# Fitting a Helical Minibinder to a Bacterial HEPN Domain Protein

A charged protein surface is already well served by water. A binder must replace that water with suitable polar partners while covering whatever nonpolar surface lies between the charges. This was the problem posed by a bacterial HEPN domain protein, whose helices and loops presented a mixture of acidic, basic and aliphatic side chains to a 67-residue minibinder. All structures and binding outcomes here were predicted, with no measurements behind them.

Target sequence: MRVEDHIAKAKRIEDTMMQKLDLKEDYETVIENCMLAGTHLLNAVLHKLGITEDNFDLLHSDKPKLDRQVDPEVAEIMAAMKYIEDLRPYHVRGVDPWQPEKGEKCLLSYRKVKEFTERVL

Starting binder: VRRIIEDGLARLRRQLANYPDQGLVNDLMLAARKLVERRVAAARDPADARRRARDSVEVVLFQARQQ

Predicted structure:
């Protein structure tokens, strides 16, 4: 998927999340939207930096495979995405008690990915 | 109201039927059902329940189109 298409899709997901969701009560869908939008932005960065070609998009499950030696700035973004991904087994698939601080960290992790993407593009 | 919910969730799964990661699809379906049912349960009357069901289904369908 082209860089511009990734950015446009991430923006539509984010706008919907901010306009249509309760960021506290709808936390399962907020987690999923942060993961999906963040994955679009990560792919846009990887394509822009020449790490991946436009015809090779990482799936959410592929992110752990990039935890080898990469540029420190990219590694920081991968760690932010890992935080979001790690919420999913317990709070989307599972029934572990939800804590509002995790929602705040989820959104902050997404914003970190977004801010890095804006610096690269 | 139940028909609107189940029809909407069935549309969502059909829209994601060819997505490569069906484990992710299952997670999205679970999150979507929780969102829609929570919104409908908060409805003041049957017309509000139907409106909430339609609106929340459209939100999750729109998100799925961004994949």
């Amino acid at each position: 998927m082209r860089v511009e298409d990734h950015i446009a899709k991430a923006k539509r997901i984010e706008d919907t999340m901010m306009q249509k969701l309760d960021l506290k009560e709808d936390y399962e869908t907020v987690i999923e939207n942060c993961m999906l939008a963040g994955t679009h932005l990560l792919n846009a960065v990887l394509h822009k930096l020449g790490i991946t070609e436009d015809n090779f998009d990482l799936l959410h499950s592929d992110k752990p495979k990039l935890d080898r030696q990469v540029d420190p700035e990219v590694a920081e973004i991968m760690a932010a995405m890992k935080y979001i991904e790690d919420l999913r087994p317990y709070h989307v698939r599972g029934v572990d008690p939800w804590q509002p601080e995790k929602g705040e960290k989820c959104l902050l992790s997404y914003r970190k990915v977004k801010e890095f993407t804006e610096r690269v593009l | 109201v139940r028909r609107i919910i189940e029809d909407g969730l069935a549309r969502l799964r059909r829209q994601l039927a060819n997505y490569p990661d069906q484990g992710l699809v299952n997670d999205l379906m679970l999150a979507a059902r929780k969102l829609v049912e929570r919104r409908v349960a908060a409805a003041r009357d049957p017309a509000d329940a139907r409106r909430r069901a339609r609106d929340s289904v459209e939100v999750v369908l729109f998100q799925a189109r961004q994949q």

Every change was made in the binder, and each candidate was compared with the parent sequence, the best design at that point.

## 1. Arg38→Asn + Phe62→Gly

All told, the Arg38→Asn + Phe62→Gly variant was predicted to bind far more weakly and was dropped. In the binder's second helix, Arg38 had formed salt bridges with the target's Asp26 and Glu28 and a hydrogen bond to its Glu25 backbone. In the third, Phe62 had rested against target Arg12 and Thr16. No reliable binding geometry emerged, so the loss could not be apportioned.

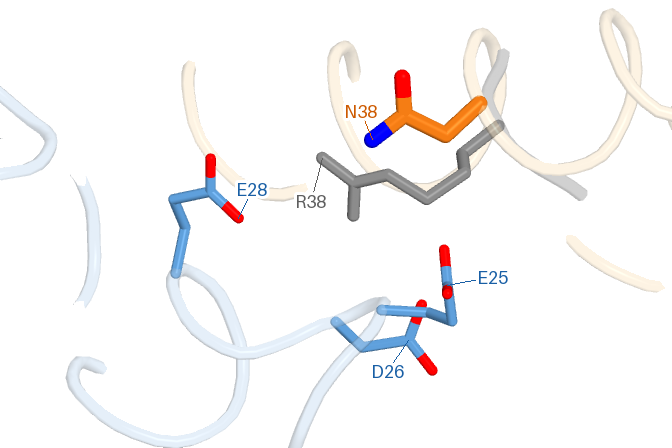
Arg38→Asn near target Glu25, Asp26 and Glu28, with the old side chain gray, the new one orange and target residues blue. Dashes in these pictures mark polar contacts in a single prediction; some don't hold up in repeat predictions, and the text doesn't count them.

## 2. Ala10→Glu + Gln67→Leu

With Ala10→Glu + Gln67→Leu, predicted recognition of the target improved, and this candidate became the parent sequence. Position 10, in the first helix, made no persistent target contact in either form. At the binder's C-terminus, leucine lay against target Leu36 as glutamine had, while binder Gln66 lost contact with target Lys9. A better nonpolar match to Leu36 was plausible, although neither change was tested alone.

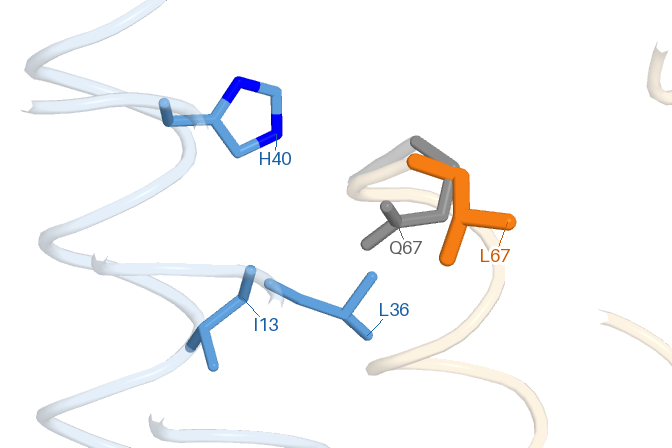
Gln67→Leu beside target Ile13, Leu36 and His40.

## 3. Lys34→Asn

As far as modelled binding went, Lys34→Asn was about neutral and was not retained. The second-helix lysine had lain against target Glu28 and hydrogen-bonded to the backbone of target Val92. Asparagine stayed against Glu28 and hydrogen-bonded to it instead, so one polar contact apparently compensated for another.

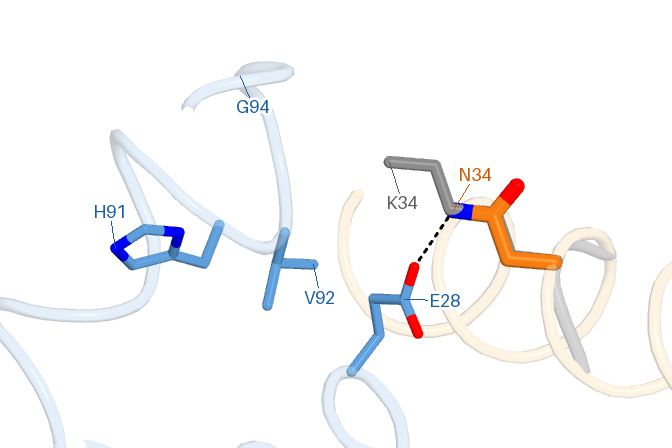
Lys34→Asn with target Glu28, His91, Val92 and Gly94.

## 4. Leu35→Gln + Arg65→Tyr

Leu35→Gln + Arg65→Tyr counted as a heavy loss for predicted binding and was discarded. Binder Leu35 had touched target Leu21, Asp26 and Thr29. Glutamine gained a hydrogen bond to Thr29 but left Leu21, and the backbone of binder Ala31 lost its own bond to Thr29. Position 65 kept its backbone hydrogen bond to target Lys9. Lost nonpolar contact at 35 was the likelier cause, though tyrosine could not be cleared.

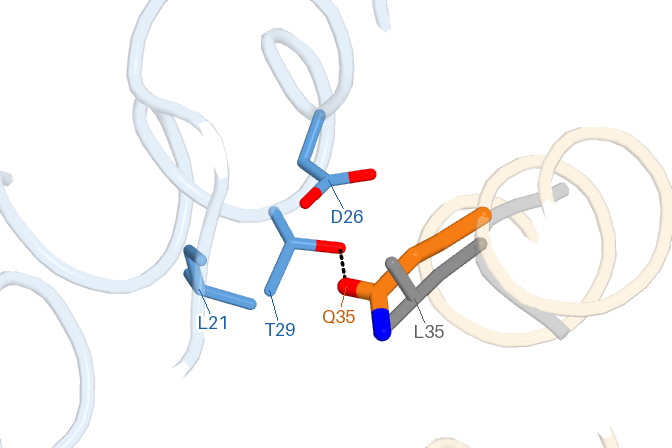
Leu35→Gln among target Leu21, Asp26 and Thr29.

## 5. Asp21→Asn + Gln63→Glu

On balance, the Asp21→Asn + Gln63→Glu variant bound more weakly in the prediction and was set aside. Binder loop residue 21 switched its hydrogen bond from target His60 to Ser61. In the third helix, Glu63 remained against target Thr16 and Asn33 and hydrogen-bonded to the latter. Taking a carboxylate out of water there may have cost more than the bond repaid, but the loop change could also have contributed.

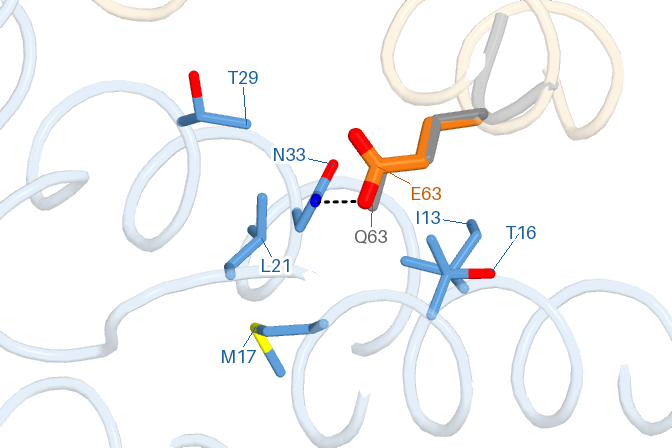
Gln63→Glu with target Ile13, Thr16, Met17, Leu21, Thr29 and Asn33.

## 6. Arg38→Tyr

When Arg38→Tyr was made, computed recognition deteriorated, and the parent sequence stood. Arginine's salt bridge to target Glu28 and hydrogen bond to the Glu25 backbone disappeared, while tyrosine only grazed Glu25 and Asp26. This single change suggested that the acidic patch favored a long, positively charged hydrogen-bond donor.

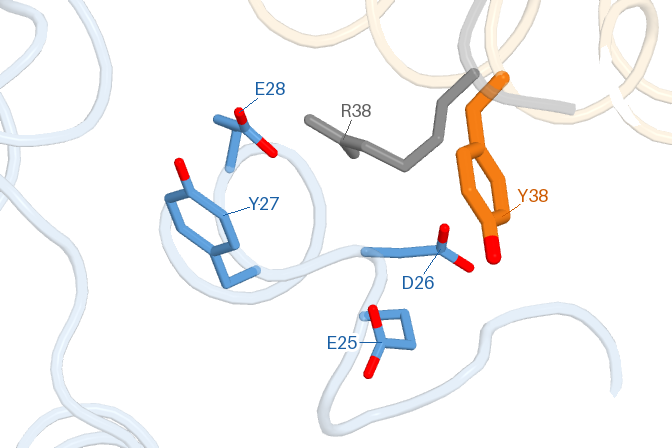
Arg38→Tyr facing target Glu25, Asp26, Tyr27 and Glu28.

## 7. Asp27→His

For predicted binding, Asp27→His was detrimental, so aspartate stayed. From the second helix, it had formed salt bridges with target Arg88 and Arg93, despite the like charge of target Glu32 nearby. Histidine touched both arginines and Val92 and hydrogen-bonded to Arg93. The bulkier ring evidently offered too little in exchange for the charge pairing.

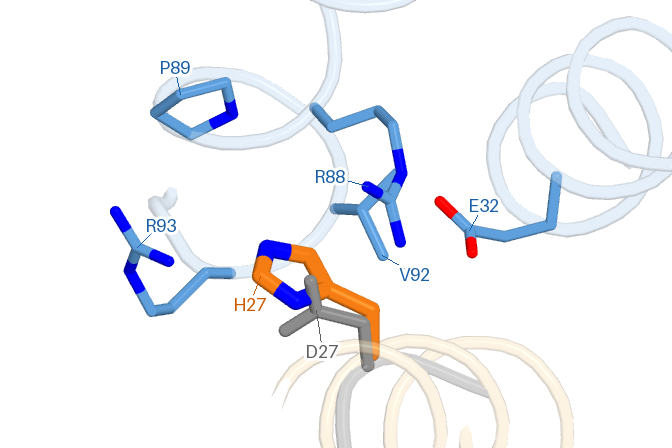
Asp27→His near target Glu32, Arg88, Pro89, Val92 and Arg93.

## 8. Leu30→Arg + Arg38→Tyr

Leu30→Arg + Arg38→Tyr ranked as a loss for modelled binding and was not kept. Binder Arg30 lay against target Arg93, as leucine had. Tyr38 rested on target Glu25 but again lacked arginine's polar bonds. Binder Lys34 gained a salt bridge to target Glu28 without rescuing the candidate. Since Arg38→Tyr was unfavorable alone, little could be concluded about position 30.

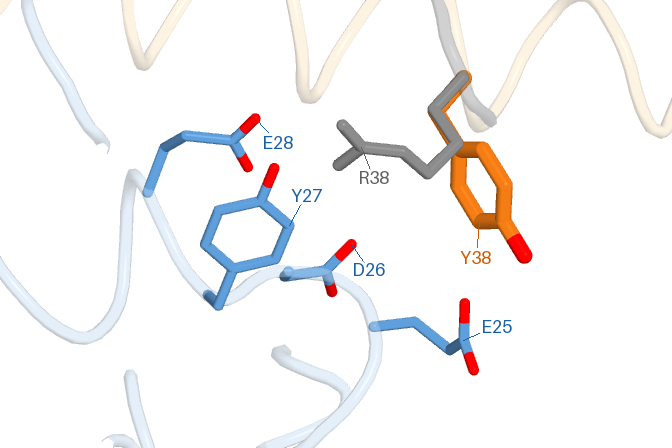
Arg38→Tyr alongside target Glu25, Asp26, Tyr27 and Glu28.

## 9. Ala32→Leu + Arg39→Met

Overall, the Ala32→Leu + Arg39→Met variant was expected to bind far more weakly and was abandoned. In the second helix, Ala32 had just brushed target Thr29, while Arg39 had formed a salt bridge with target Asp26 and a hydrogen bond to the Lys20 backbone. Neither replacement held a lasting contact. Methionine could not reproduce those polar bonds, and the larger leucine may have added a packing problem.

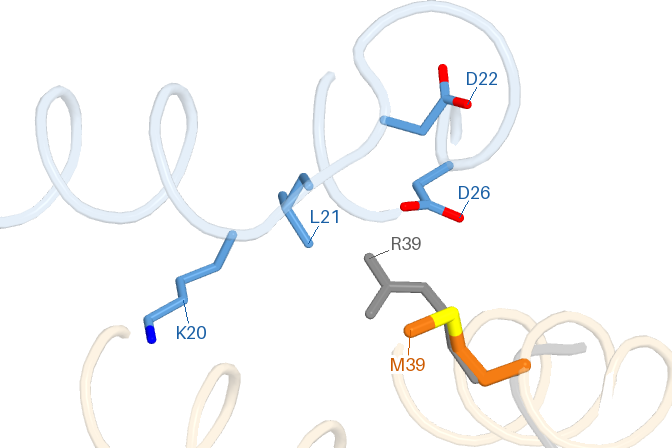
Arg39→Met near target Lys20, Leu21, Asp22 and Asp26.

## 10. Leu35→Val + Arg39→Met

Once Leu35→Val + Arg39→Met was introduced, predicted recognition declined, and the pair was rejected. The shorter valine kept target Asp26 but lost Leu21 and Thr29, and methionine scarcely reached target Lys20. Binder Arg38 also lost its bonds to target Glu25 and Glu28, suggesting that the disturbance had spread along the helix.

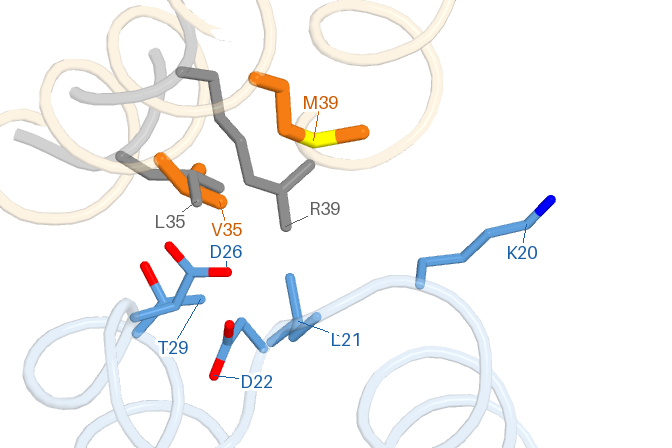
Leu35→Val + Arg39→Met with target Lys20, Leu21, Asp22, Asp26 and Thr29.

## 11. Leu28→Val

In terms of computed binding, Leu28→Val was unfavorable, and leucine remained. It had extended from the second helix to lie against target Glu32, which valine hardly reached. Side-chain length probably mattered, although valine's lower helix propensity offered another explanation.

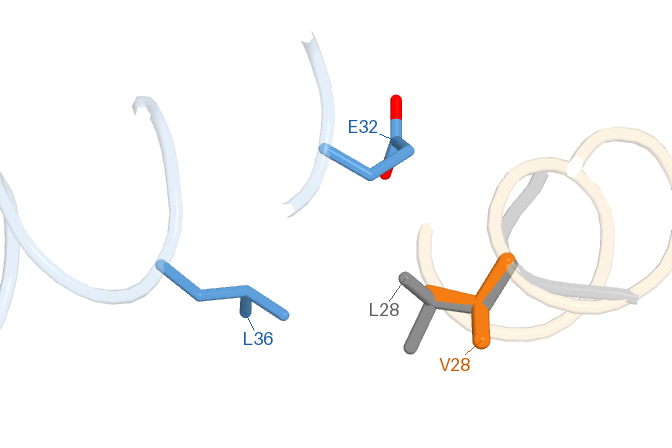
Leu28→Val beside target Glu32 and Leu36.

## 12. Leu24→Phe + Arg39→Met

Leu24→Phe + Arg39→Met came out behind in predicted binding and went no further. Early in the second helix, phenylalanine kept leucine's contact with target His60 but exchanged Met35 for Leu36 and Arg88. Met39 had no stable partner, and binder Arg38 again lost its polar bonds. Every candidate carrying Arg39→Met had fared poorly, which implicated that change without isolating it.

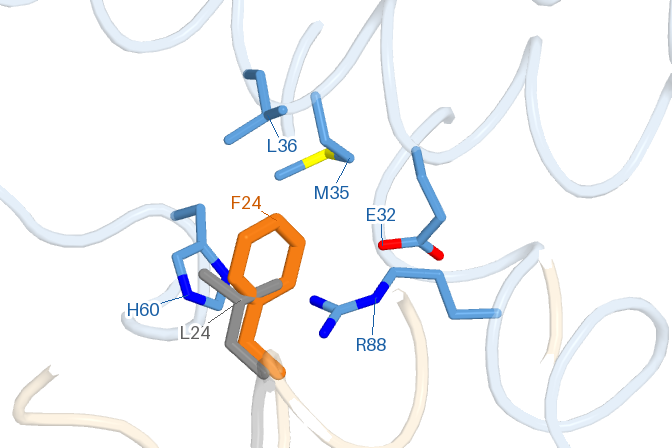
Leu24→Phe among target Glu32, Met35, Leu36, His60 and Arg88.

## 13. Ala31→Glu + Phe62→Leu

Taken together, Ala31→Glu + Phe62→Leu weakened modelled binding, leaving the parent sequence in place. Binder Ala31 had sat against target Glu28, its backbone hydrogen-bonded to Thr29. Glutamate bonded to Thr29 and touched target Val92, but brought negative charge into an acidic neighborhood. Leu62 lost target Arg12 and only skimmed Thr16. Either change could have been responsible.

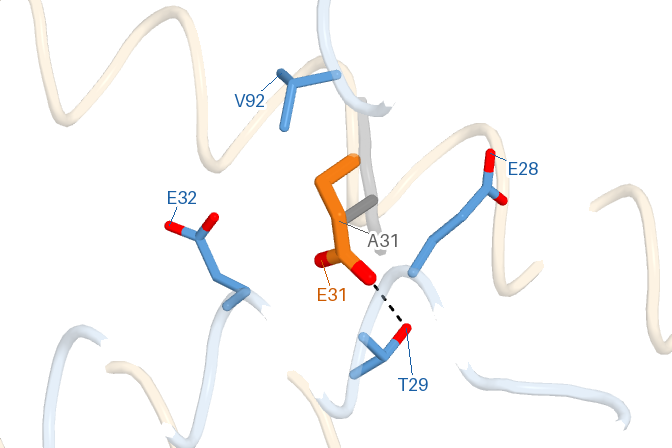
Ala31→Glu with target Glu28, Thr29, Glu32 and Val92.

## 14. Gln63→Leu

With Gln63→Leu in place, recognition was predicted to improve, and the change was carried forward. Leucine preserved glutamine's contacts with target Thr16 and Asn33 and added Ile13, although binder Leu35 drew away from target Leu21. The site appeared to favor nonpolar surface, consistent with the poorer showing of the earlier candidate containing Glu63.

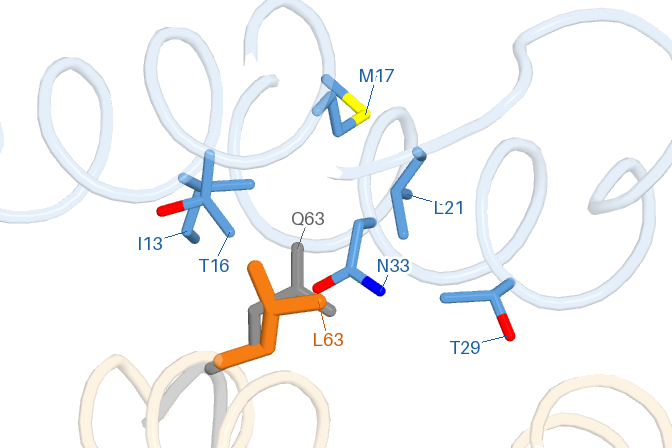
Gln63→Leu with target Ile13, Thr16, Met17, Leu21, Thr29 and Asn33.

## 15. Asp27→Asn

Where predicted binding was concerned, Asp27→Asn made little difference and was not adopted. The salt bridges to target Arg88 and Arg93 were lost, but an unfavorable approach to target Glu32 became a hydrogen bond, and asparagine also touched Val92 and Arg93. These effects seemed to cancel. Histidine, by contrast, had given up the same salt bridges without bonding to Glu32.

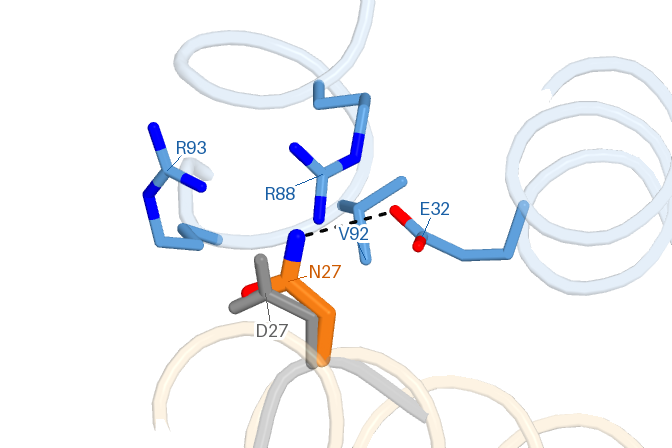
Asp27→Asn amid target Glu32, Arg88, Val92 and Arg93.

## 16. Asn26→Glu + Phe62→Lys

Asn26→Glu + Phe62→Lys counted as a gain for computed binding and gave the new parent sequence. Binder position 26 had no sustained target contact before or after. Lys62 kept target Thr16 and exchanged Arg12 for Lys20. Elsewhere, binder Lys34 gained hydrogen bonds to the backbones of target Val92 and Gly94, while binder Leu63 lost target Ile13 and Asn33. These mixed shifts did not clearly explain the gain or assign it to either change.

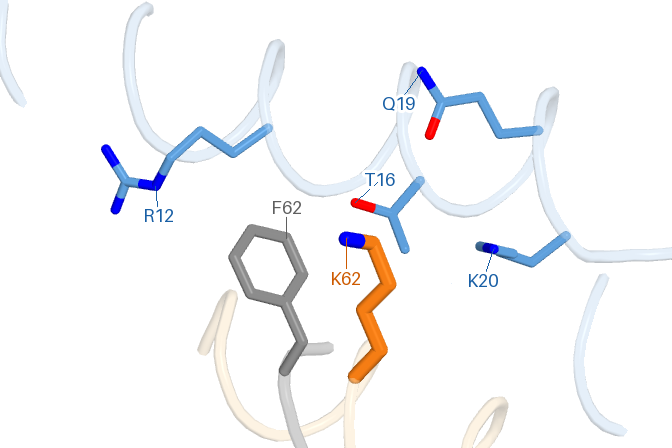
Phe62→Lys near target Arg12, Thr16, Gln19 and Lys20.

## 17. Leu28→Glu + Gln66→Asn

All told, the Leu28→Glu + Gln66→Asn variant was predicted to bind much as before and was not taken forward. Binder Glu28 still reached target Glu32, as valine had hardly done, but placed like charges together. In the third helix, Asn66 kept target Arg12 and Ile13, traded Thr16 for Lys9, and formed hydrogen bonds to Arg12 and, through its backbone, to His40. Those bonds may have offset the repulsion.

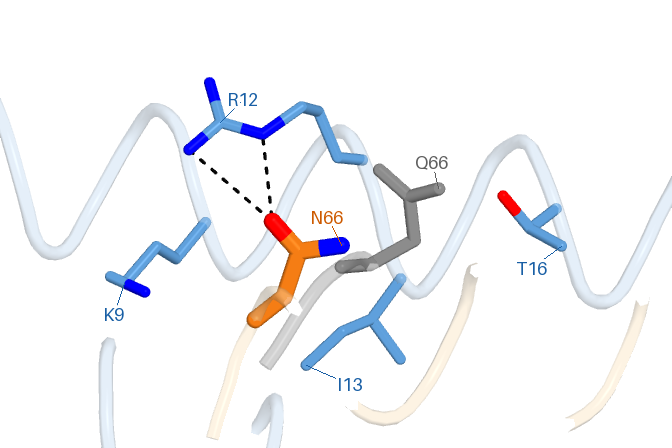
Gln66→Asn beside target Lys9, Arg12, Ile13 and Thr16.

## The resulting design

The best design was candidate 16, which carried Ala10→Glu + Asn26→Glu + Phe62→Lys + Gln63→Leu + Gln67→Leu. Its predicted binding was far better than that of the starting binder, and its interface was modelled with confidence.

Final binder: VRRIIEDGLERLRRQLANYPDQGLVEDLMLAARKLVERRVAAARDPADARRRARDSVEVVLKLARQL

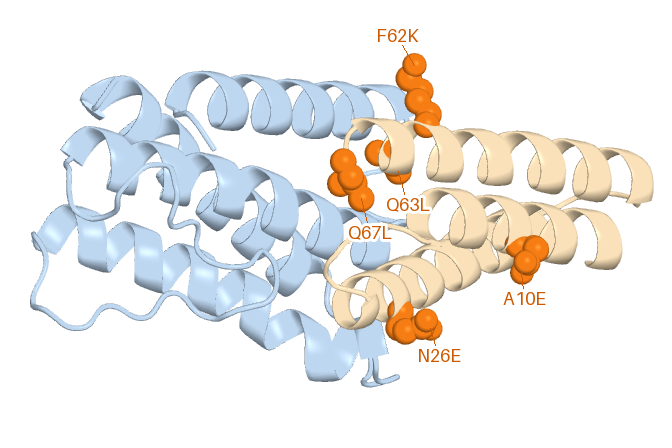
The whole final complex, with the target pale blue, the binder pale orange and side chains that differ from the start as orange spheres.

## What the predictions favored

The binder's second helix carried the charge pairing. The predictions favored arginine at 38 and, on less direct evidence, at 39, facing target Glu28 and Asp26 and nearby backbone carbonyls. Position 27 suited a compact polar residue, either aspartate for target Arg88 and Arg93 or asparagine for Glu32. Lysine and asparagine served about equally at 34.

Close packing completed the interface. Binder Leu24, Leu30, Ala31 and Leu35 remained in place, and position 28 appeared to need enough length to reach target Glu32. On the third helix, leucine was favored at 63, where it finally lay against target Thr16 and Leu21. Gln66 and the terminal Leu67 flanked target Ile13, with Leu67 also covering Leu36. Position 62 did not require an aromatic ring, since the best design held lysine there.

The clearest changes to avoid were tyrosine at 38, histidine at 27 and valine at 28, each of which weakened predicted binding alone. Methionine at 39, glutamine or valine at 35, and glutamate at 31 or 63 also warranted caution, although they were seen only in combination with other changes.